Engineer: The target is the S1 motif domain of small ribosomal subunit protein bS1 from Rhodopseudomonas palustris. In bacteria, bS1 helps the ribosome take hold of messenger RNA. The binder is a nanobody of 126 residues, and both chains are numbered sequentially from their first residue.
Target sequence: NEKVFGVIFNQVKGGFTVDLDGAVAFLPRSQVDIRPIRDVAPLMNNSQPFQILKMDRRRGNIVVSRR
Starting nanobody: QVQLQESGGGLVQAGGSLRLSCAASGNVLKRYMMGWYRQAPGKERELVASILVSDVGKYADSVKGRFTISRDNAKNTVYLQMNSLKPEDTAVYYCAALHYGYSEELGRLVPENIYWGQGTQVTVSS

Predicted starting complex, target first:
């Protein structure tokens, strides 16, 4: 599907949490960029486009990529 | 260290309004899902409204159209504006901050911790 906008708001084990217009999604660390990112602070709290990799509305399980 | 303090509760007649405030410590508003929960006597605590960094509020069906959650990052404060109050809204209202973690076993985000305020009583008389 097309990209959706979201805001990375917290770092958690294995990646980050993303606010997709009120819904919480998981951004795996490998999906932040095609290259490893050392400093994630500039990425936090800014609206950015993401691609949805997985969506399970029943369980509220959304996984996104920023690659 | 998450610290949350509610205020603004009280006694109000049905049809009236109250605004609850939740003062939060540090960067809590920027890093957590914030929510208002309530617990009436003999019932389980239930989510009333939640808000994320996008400022999009989500609401329980029972309060939709009557309650509005908002936040003010400069004051580190979350609000719950309660309009058209009904006796069934009588409860202790709690501010909460939810910390999510990724569960590899379940393959999804799960709430790992919920940090609670002390609660503020709202009583709606008929």
């Amino acid at each position: 599907n097309e990209k959706v906008f979201g805001v990375i708001f917290n770092q958690v084990k294995g990646g980050f949490t993303v606010d997709l217009d009120g819904a919480v999604a998981f951004l795996p660390r490998s999906q932040v960029d095609i290259r490893p990112i050392r400093d994630v602070a500039p990425l936090m709290n800014n609206s950015q486009p993401f691609q949805i990799l997985k969506m399970d509305r029943r369980r509220g399980n959304i996984v996104v990529s920023r690659r | 260290q998450v610290q949350l303090q509610e205020s603004g509760g009280g006694l109000v007649q049905a049809g009236g309004s109250l605004r609850l405030s939740c003062a939060a410590s540090g960067n809590v508003l920027k890093r957590y899902m914030m929510g208002w929960y309530r617990q009436a006597p003999g019932k389980e605590r239930e989510l009333v409204a939640s808000i994320l960094v996008s400022d999009v509020g989500k609401y329980a069906d029972s309060v939709k159209g009557r309650f509005t959650i908002s936040r003010d990052n400069a004051k580190n404060t979350v609000y719950l504006q309660m309009n058209s109050l009904k006796p069934e809204d009588t409860a202790v209202y709690y501010c909460a901050a939810l910390h999510y973690g990724y569960s590899e076993e379940l393959g999804r985000l799960v709430p790992e911790n919920i940090y609670w305020g002390q609660g503020t009583q709202v009583t709606v008389s008929s």
What does the binding site look like?

Analyst: It is a mixed surface. Strands supply greasy side chains, Val7, Phe9, Val24, Ala25 and Phe26, alongside polar Asn10, Thr17, Asp19 and Asn61. Loops around them add Val12, Lys13, Asp21, Gly22, Met44, Asn45 and Arg59. In the starting nanobody, CDR2 lies over Phe9, Asp19 and Gly22, while CDR3 covers Val24, Ala25 and Phe26 and reaches Asn61. Structures and outcomes alike are computed, not measured: each substitution is judged by how favorably a structure prediction model rates the resulting interface.

Engineer: The starting nanobody is the first working design, then. Take leucine in place of Arg31, in CDR1. What does that do?

Analyst: It scores level with the working design, which stays as it is. The backbone of Arg31 hydrogen-bonds to target Asn10, and the backbone of Leu31 does the same, with its side chain now resting against Asn10 as well. Binder Arg108 also picks up contact with target Arg59. Presumably little changes because the main contact here never depended on the side chain.

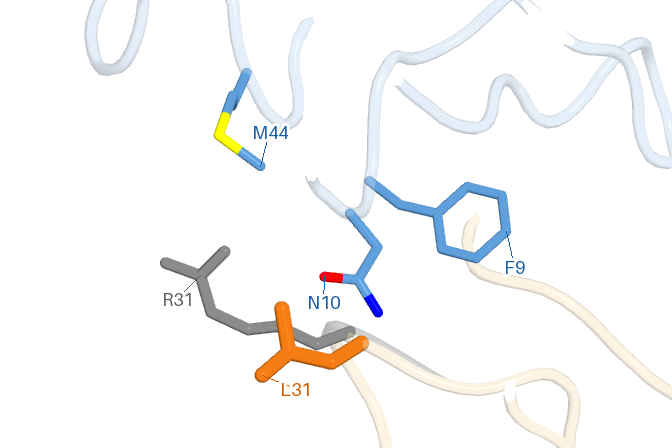
Leucine in place of Arg31, near target residues Phe9, Asn10 and Met44, with the old side chain gray, the new one orange and the target's residues blue. In every panel, a dashed line is a polar contact in that particular model; the discussion ignores those that don't recur across predictions.

Engineer: Next, the same leucine in place of Arg31, joined by phenylalanine in place of Leu109 in CDR3.

Analyst: This pair is predicted to diminish binding, so the working design is unchanged. Leu109 sits against target Thr17, Val24, Ala25 and Phe26. With both substitutions, the model cannot place the interface reliably, so there are no new contacts to interpret. Since Leu31 alone was neutral, the loss points to Phe109. Its larger, rigid ring may not fit where leucine did.

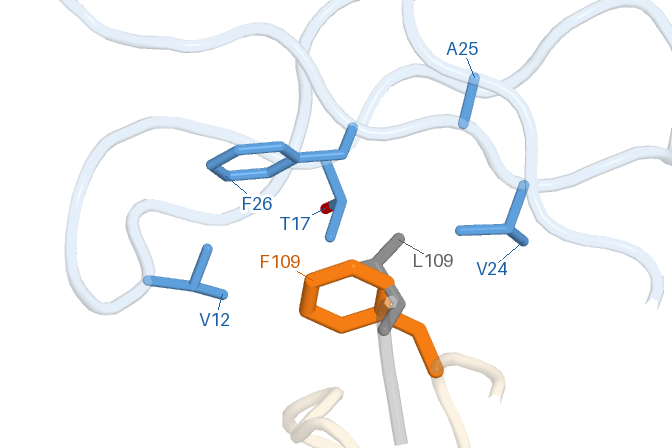
Phenylalanine in place of Leu109, near target residues Thr17, Val24, Ala25 and Phe26.

Engineer: Now CDR2: arginine in place of Ser54.

Analyst: No real change is computed, and the working design stands. The backbone of Ser54 hydrogen-bonds to target Asp19, and its side chain bonds to Asp19 and to the backbone of Gly22. Arg54 keeps the backbone bond but gives up both side-chain bonds. In return it forms a salt bridge with Asp21, bonds to the backbone of Phe5, and lies against Phe5, Gly6, Val7 and Asp19. Binder Val56 loses its contact with Gly22. The gains and losses seem to cancel out.

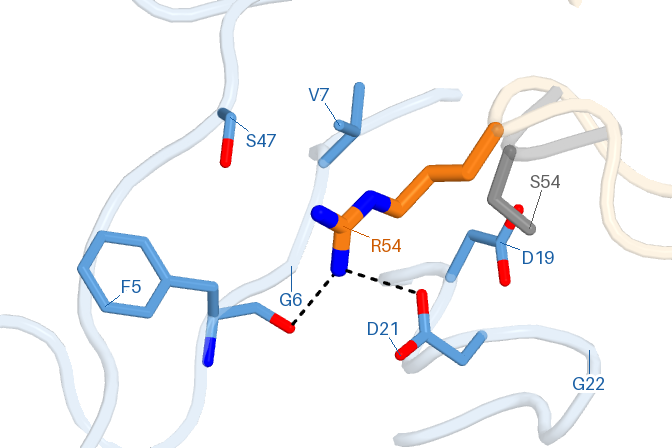
Arginine in place of Ser54, near target residues Phe5, Val7, Asp19 and Asp21.

Engineer: What about isoleucine in place of Tyr102, in CDR3?

Analyst: The candidate scores about the same, so nothing is carried forward. Tyr102 rests on target Phe26, and so does Ile102, which suggests that a greasy side chain can serve there without an aromatic ring. Around it, Lys58 gains a side-chain hydrogen bond to the backbone of Gly22, while Leu52 loses Phe9 and Leu109 loses Val24.

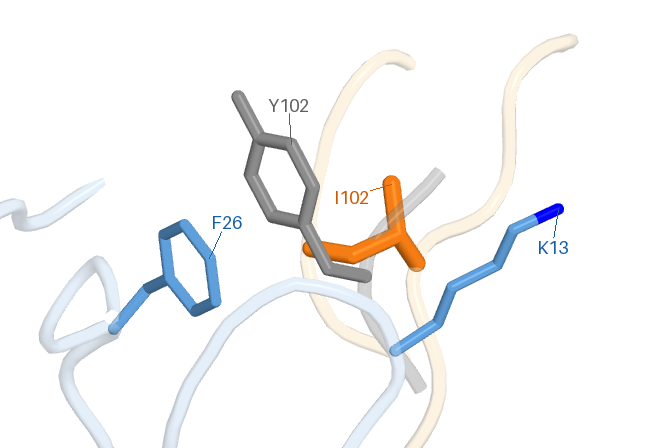
Isoleucine in place of Tyr102, near target residues Lys13 and Phe26.

Engineer: Then two together: phenylalanine in place of Leu52 in CDR2, and aspartate in place of Glu105 in CDR3.

Analyst: The pair is computed to be favorable and becomes the working design. Leu52 touches target Phe9, Asp19, Gly22 and Val24; Phe52 gives up Phe9 but adds Ala23. Residue 105 has no lasting target contact in either form. Elsewhere, the backbone of Lys30 now bonds to Asn45, and the Lys58 side chain bonds to the backbone of Gly22. Those extra bonds may help, but the two substitutions cannot be credited separately.

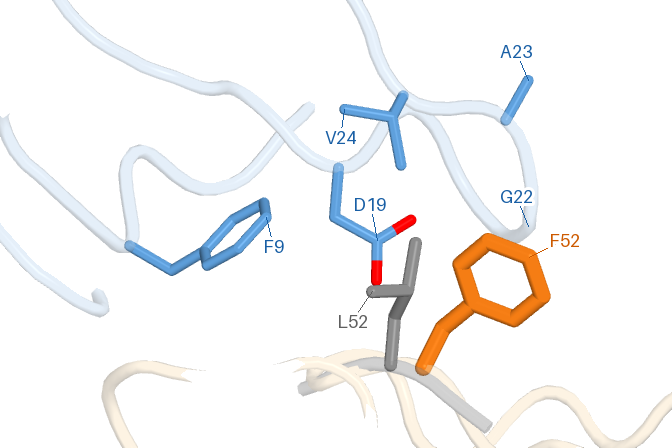
Phenylalanine in place of Leu52, near target residues Phe9, Asp19, Ala23 and Val24.

Engineer: On that new working design, try alanine in place of Val53 and asparagine in place of Tyr102.

Analyst: It scores far below the working design, which is kept. Val53 covers target Phe9 and Asp19 and bonds to Asp19 through its backbone, while Tyr102 lies on Phe26. The model gives no dependable placement for the changed residues. One plausible reason is that polar asparagine is a poor match for greasy Phe26, but the smaller alanine may contribute too.

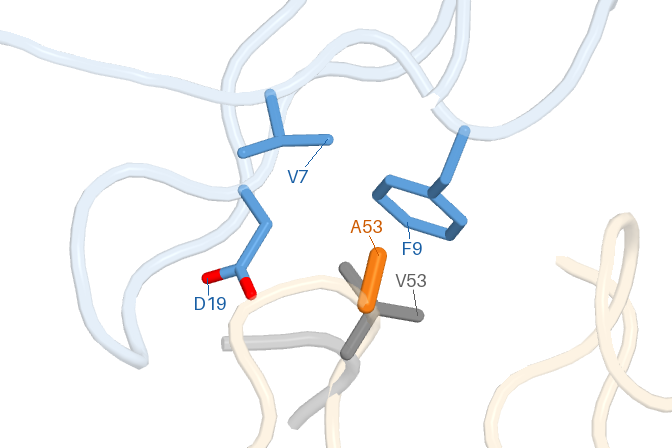
Alanine in place of Val53, near target residues Val7, Phe9 and Asp19.

Engineer: Consider tyrosine in place of Lys30 in CDR1, with phenylalanine in place of Tyr100 in CDR3.

Analyst: Binding is predicted to diminish, and the working design remains. The listed contacts don't show why. Tyr30 keeps the backbone bond to target Asn45 and even adds side-chain contact there, and Phe100 still lies on Val24 as Tyr100 did. Phenylalanine lacks tyrosine's hydroxyl, but nothing here ties the loss to that, or to one substitution over the other.

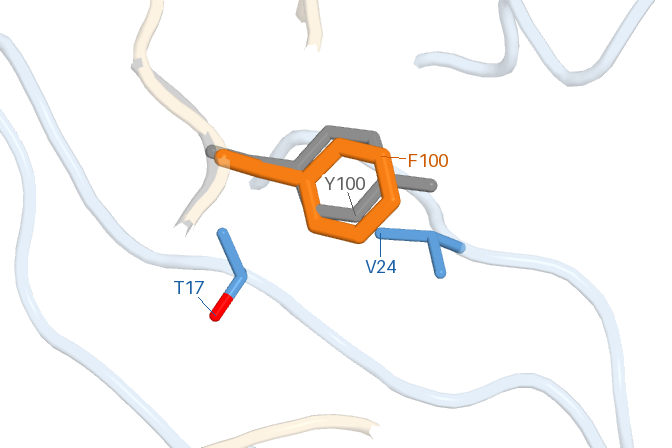
Phenylalanine in place of Tyr100, near target residues Thr17 and Val24.

Engineer: And phenylalanine at two CDR3 positions, in place of Glu104 and of Leu109?

Analyst: That scores below the working design, so neither is kept. Glu104 has only a loose contact with target Lys13, whereas Leu109 is well buried against Thr17, Val24, Ala25 and Phe26. The new side chains have no trustworthy placement. Phe109 has now featured in two losing candidates, although losing a negative charge near Lys13 could also matter.

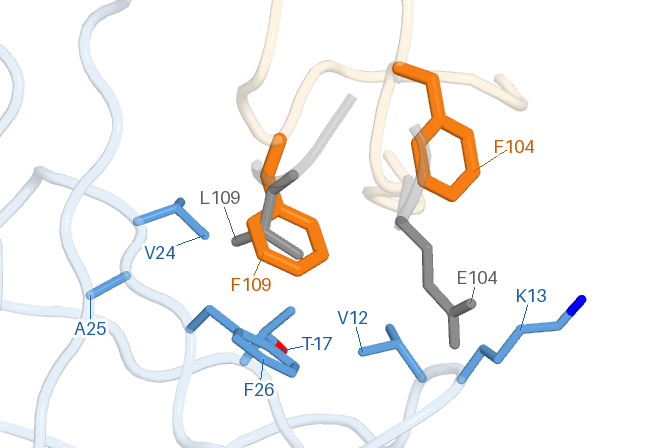
Phenylalanine in place of Leu109 and of Glu104, near target residues Lys13, Val24, Ala25 and Phe26.

Engineer: Here is another pair: methionine in place of Phe52, and phenylalanine in place of Leu109.

Analyst: Computed to be unfavorable, it leaves the working design alone. Phe52 lies over target Asp19, Gly22, Ala23 and Val24, and Leu109 keeps the contacts already described. Again the model offers no reliable pose. Phe109 is the common thread in three weaker candidates, which fits a pocket shaped for leucine. Met52 was never seen without it, so it can't be judged.

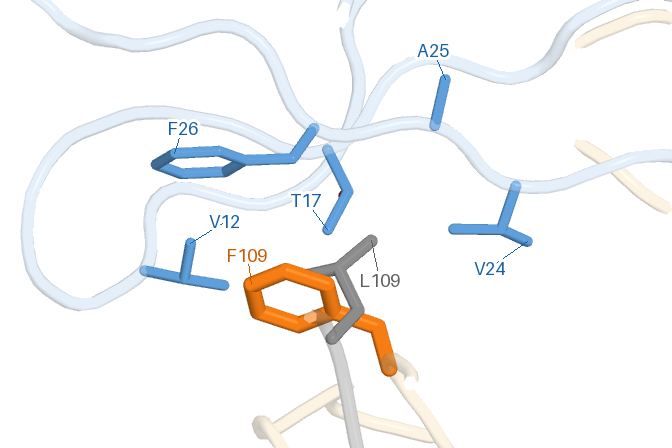
Phenylalanine in place of Leu109, near target residues Val12, Thr17, Val24 and Phe26.

Engineer: Staying in CDR2, take serine in place of Phe52 and threonine in place of Ser54.

Analyst: This one is predicted to boost binding, and both substitutions enter the working design. Ser52 swaps Phe52's broad contact for a side-chain hydrogen bond to target Asp19. Thr54 keeps the backbone and side-chain bonds to Asp19 and adds contact with Val7 and Asp19. Arg31 also reaches Met44, while Lys58 loses its bond to Gly22. Small hydroxyl side chains plausibly suit the acidic Asp19, though the pair doesn't reveal which one matters more.

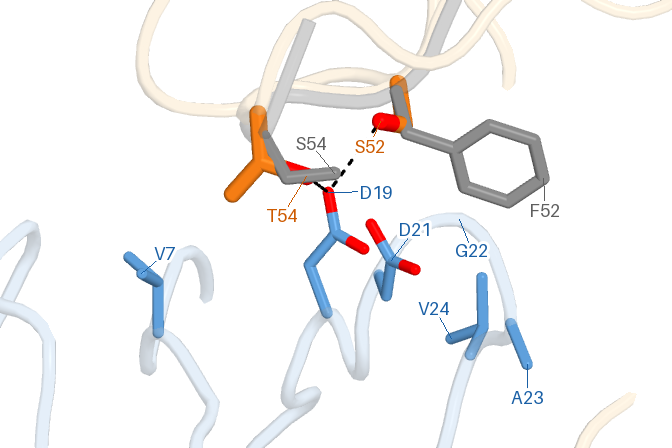
Threonine in place of Ser54 and serine in place of Phe52, near target residues Val7, Asp19, Gly22 and Val24.

Engineer: Back to CDR3, with alanine in place of Gly107 and proline in place of Leu109.

Analyst: The candidate scores below the working design, which carries on unchanged. Gly107 sits loosely by target Lys54 and Asn61; Ala107 stays near Asn61 only. Pro109 keeps Thr17, Val24 and Phe26 but loses Ala25. There are gains: Met33 meets Asp19, Tyr102 meets Val12, and Glu104 forms a salt bridge with Lys13. Against them, Arg31 loses its contacts with Asn10 and Met44 and its side-chain bond to Asn45. Those losses may outweigh the gains, but the two substitutions remain entangled.

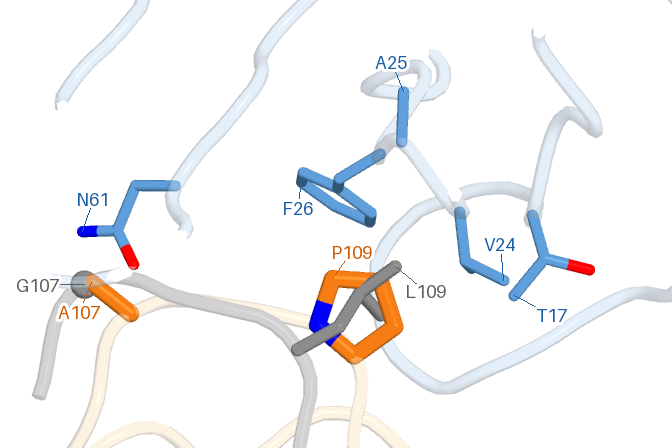
Proline in place of Leu109 and alanine in place of Gly107, near target residues Thr17, Ala25, Phe26 and Asn61.

Engineer: How does alanine in place of Val53 fare alongside lysine in place of Tyr100?

Analyst: Unfavorably, by the computation, and the working design holds. Ala53 retains every listed contact of Val53: Phe9, Asp19 and the backbone bond to Asp19. Lys100, however, loses Tyr100's contact with target Val24 and only hovers near Val12 and Thr17. A charged side chain is a poor partner for greasy Val24, so Lys100 is the likelier cause, though not a proven one.

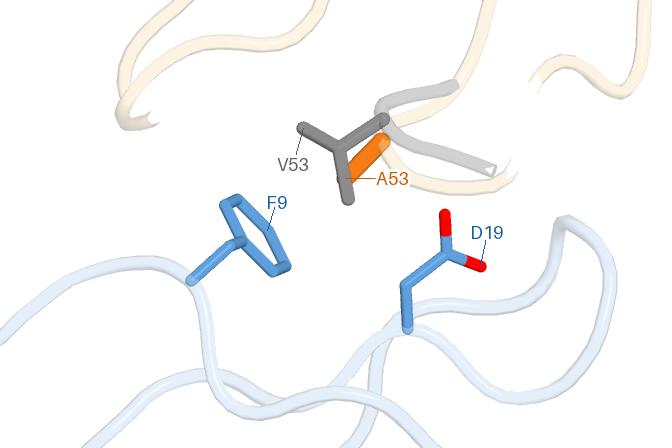
Alanine in place of Val53, near target residues Phe9 and Asp19.

Engineer: Next come valine in place of Met33 in CDR1 and lysine in place of Asn113 in CDR3.

Analyst: Together they score above the working design and are carried forward. Val33 still touches target Phe9 but gives up Met33's contact with Val24. Residue 113 makes no lasting target contact before or after. Lys58 regains its side-chain bond to the backbone of Gly22, which may help. Otherwise the contacts explain little, and the credit can't be divided.

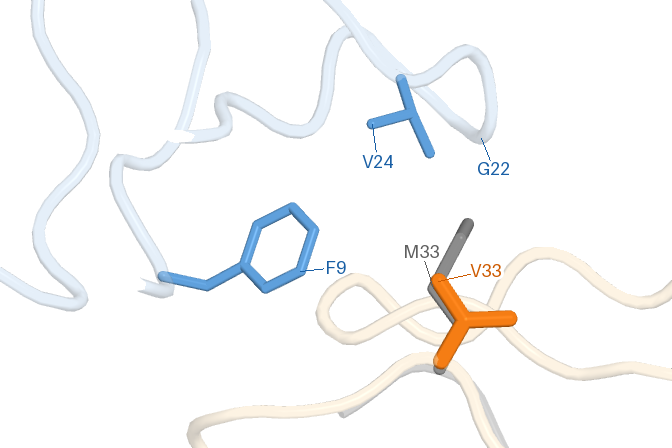
Valine in place of Met33, near target residues Phe9, Gly22 and Val24.

Engineer: Now both CDR3 tyrosines: asparagine in place of Tyr100 and aspartate in place of Tyr102.

Analyst: A large loss is predicted, so the working design keeps its tyrosines. Tyr100 lies on target Val24 and Tyr102 on Phe26, and neither replacement can be placed with confidence. Putting a polar and a charged side chain against two greasy residues probably removes favorable contact, though the pair can't show which hurts more.

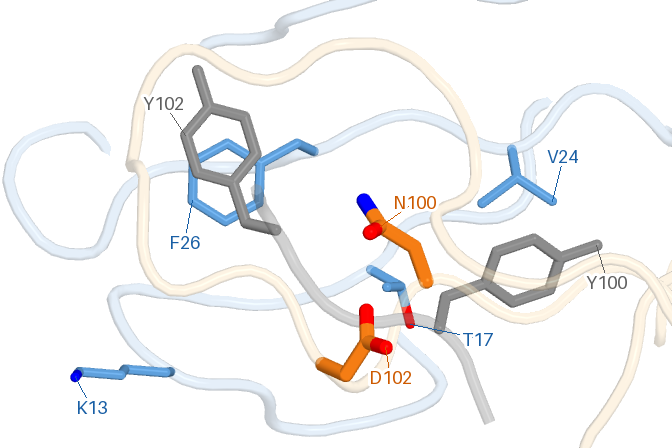
Asparagine in place of Tyr100 and aspartate in place of Tyr102, near target residues Thr17, Val24 and Phe26.

Engineer: And tryptophan in place of Thr54, with leucine in place of Tyr100?

Analyst: This too falls far below the working design, which is retained. Thr54 touches target Val7 and Asp19 and bonds to Asp19 through both backbone and side chain. The model finds no dependable pose for the pair. Tryptophan is much bulkier than threonine and may not fit beside Asp19, but Leu100 could share the blame.

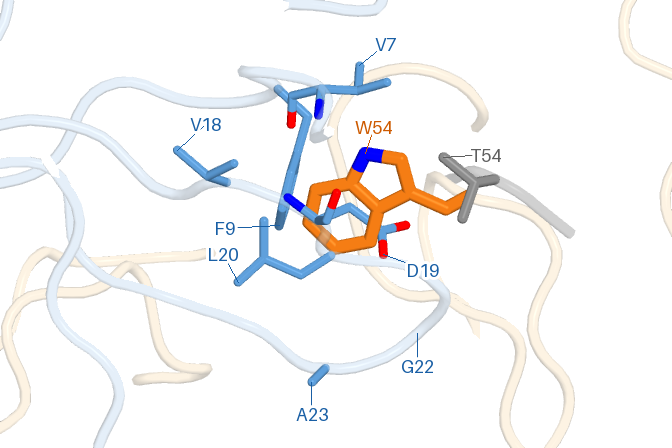
Tryptophan in place of Thr54, laid onto the earlier design's pose, near target residues Val7, Asp19, Leu20 and Gly22.

Engineer: Finally, a single substitution in CDR3: isoleucine in place of Pro111.

Analyst: It is computed to be favorable and joins the working design. Because it stands alone, the gain belongs to it, yet neither Pro111 nor Ile111 has a lasting target contact. The contacts therefore don't explain the result. An indirect effect on the loop is possible, but unproven.

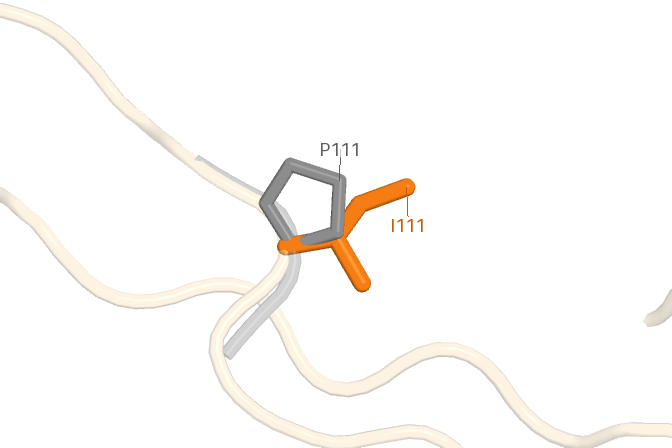
Isoleucine in place of Pro111, with no target residue close enough to be drawn.

Engineer: So which design is the overall best, and how far has it moved?

Analyst: The last working design is the best, and it scores far above the starting nanobody. It carries Val33, Ser52, Thr54, Asp105, Lys113 and Ile111. Its predicted interface is only moderately confident, and whether it really binds is unknown.
Final nanobody: QVQLQESGGGLVQAGGSLRLSCAASGNVLKRYVMGWYRQAPGKERELVASISVTDVGKYADSVKGRFTISRDNAKNTVYLQMNSLKPEDTAVYYCAALHYGYSEDLGRLVIEKIYWGQGTQVTVSS

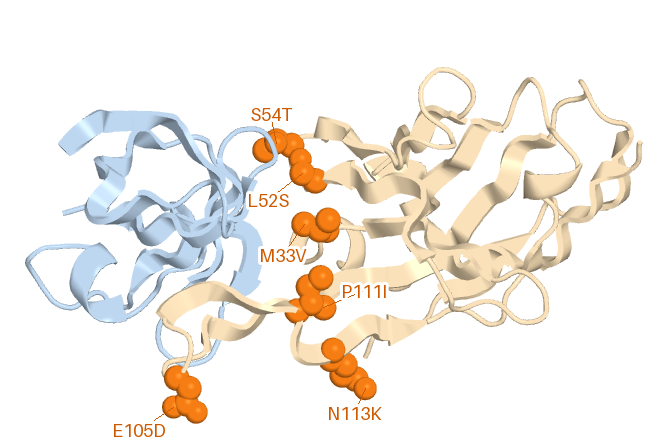
The whole final complex, with the target pale blue, the binder pale orange and the side chains that differ from the start shown as orange spheres.

Engineer: What does this target want from a binder?

Analyst: In CDR3, the predictions favor leucine at 109, against Thr17, Val24, Ala25 and Phe26. Every candidate with phenylalanine or proline there scored lower, although each carried a second substitution. Tyrosine is the safest choice at 100, over Val24: phenylalanine, lysine, asparagine and leucine all appeared in losing pairs. Position 102 needs a greasy side chain over Phe26. Tyrosine and isoleucine scored alike, while asparagine and aspartate appeared in pairs that lost heavily.

In CDR2, the predictions favor small hydroxyl side chains facing Asp19, with serine at 52 and threonine at 54. Position 52 is adaptable, since phenylalanine also featured in an improvement. At 54, arginine was tolerated, but tryptophan is best avoided, with the caveat that it was tried only alongside Leu100. Valine at 53 is worth keeping over Phe9 and Asp19; alanine was never tested alone.

In CDR1, the backbones of residues 30 and 31 meet Asn45 and Asn10, so side-chain choice looks freer, at least at 31. Valine at 33 suits Phe9, as part of a favorable pair. Gly107 offers a backbone bond to Asn61, and its one replacement came in a losing pair. Lastly, Ile111 is a reminder that a residue without target contact can still shift the prediction.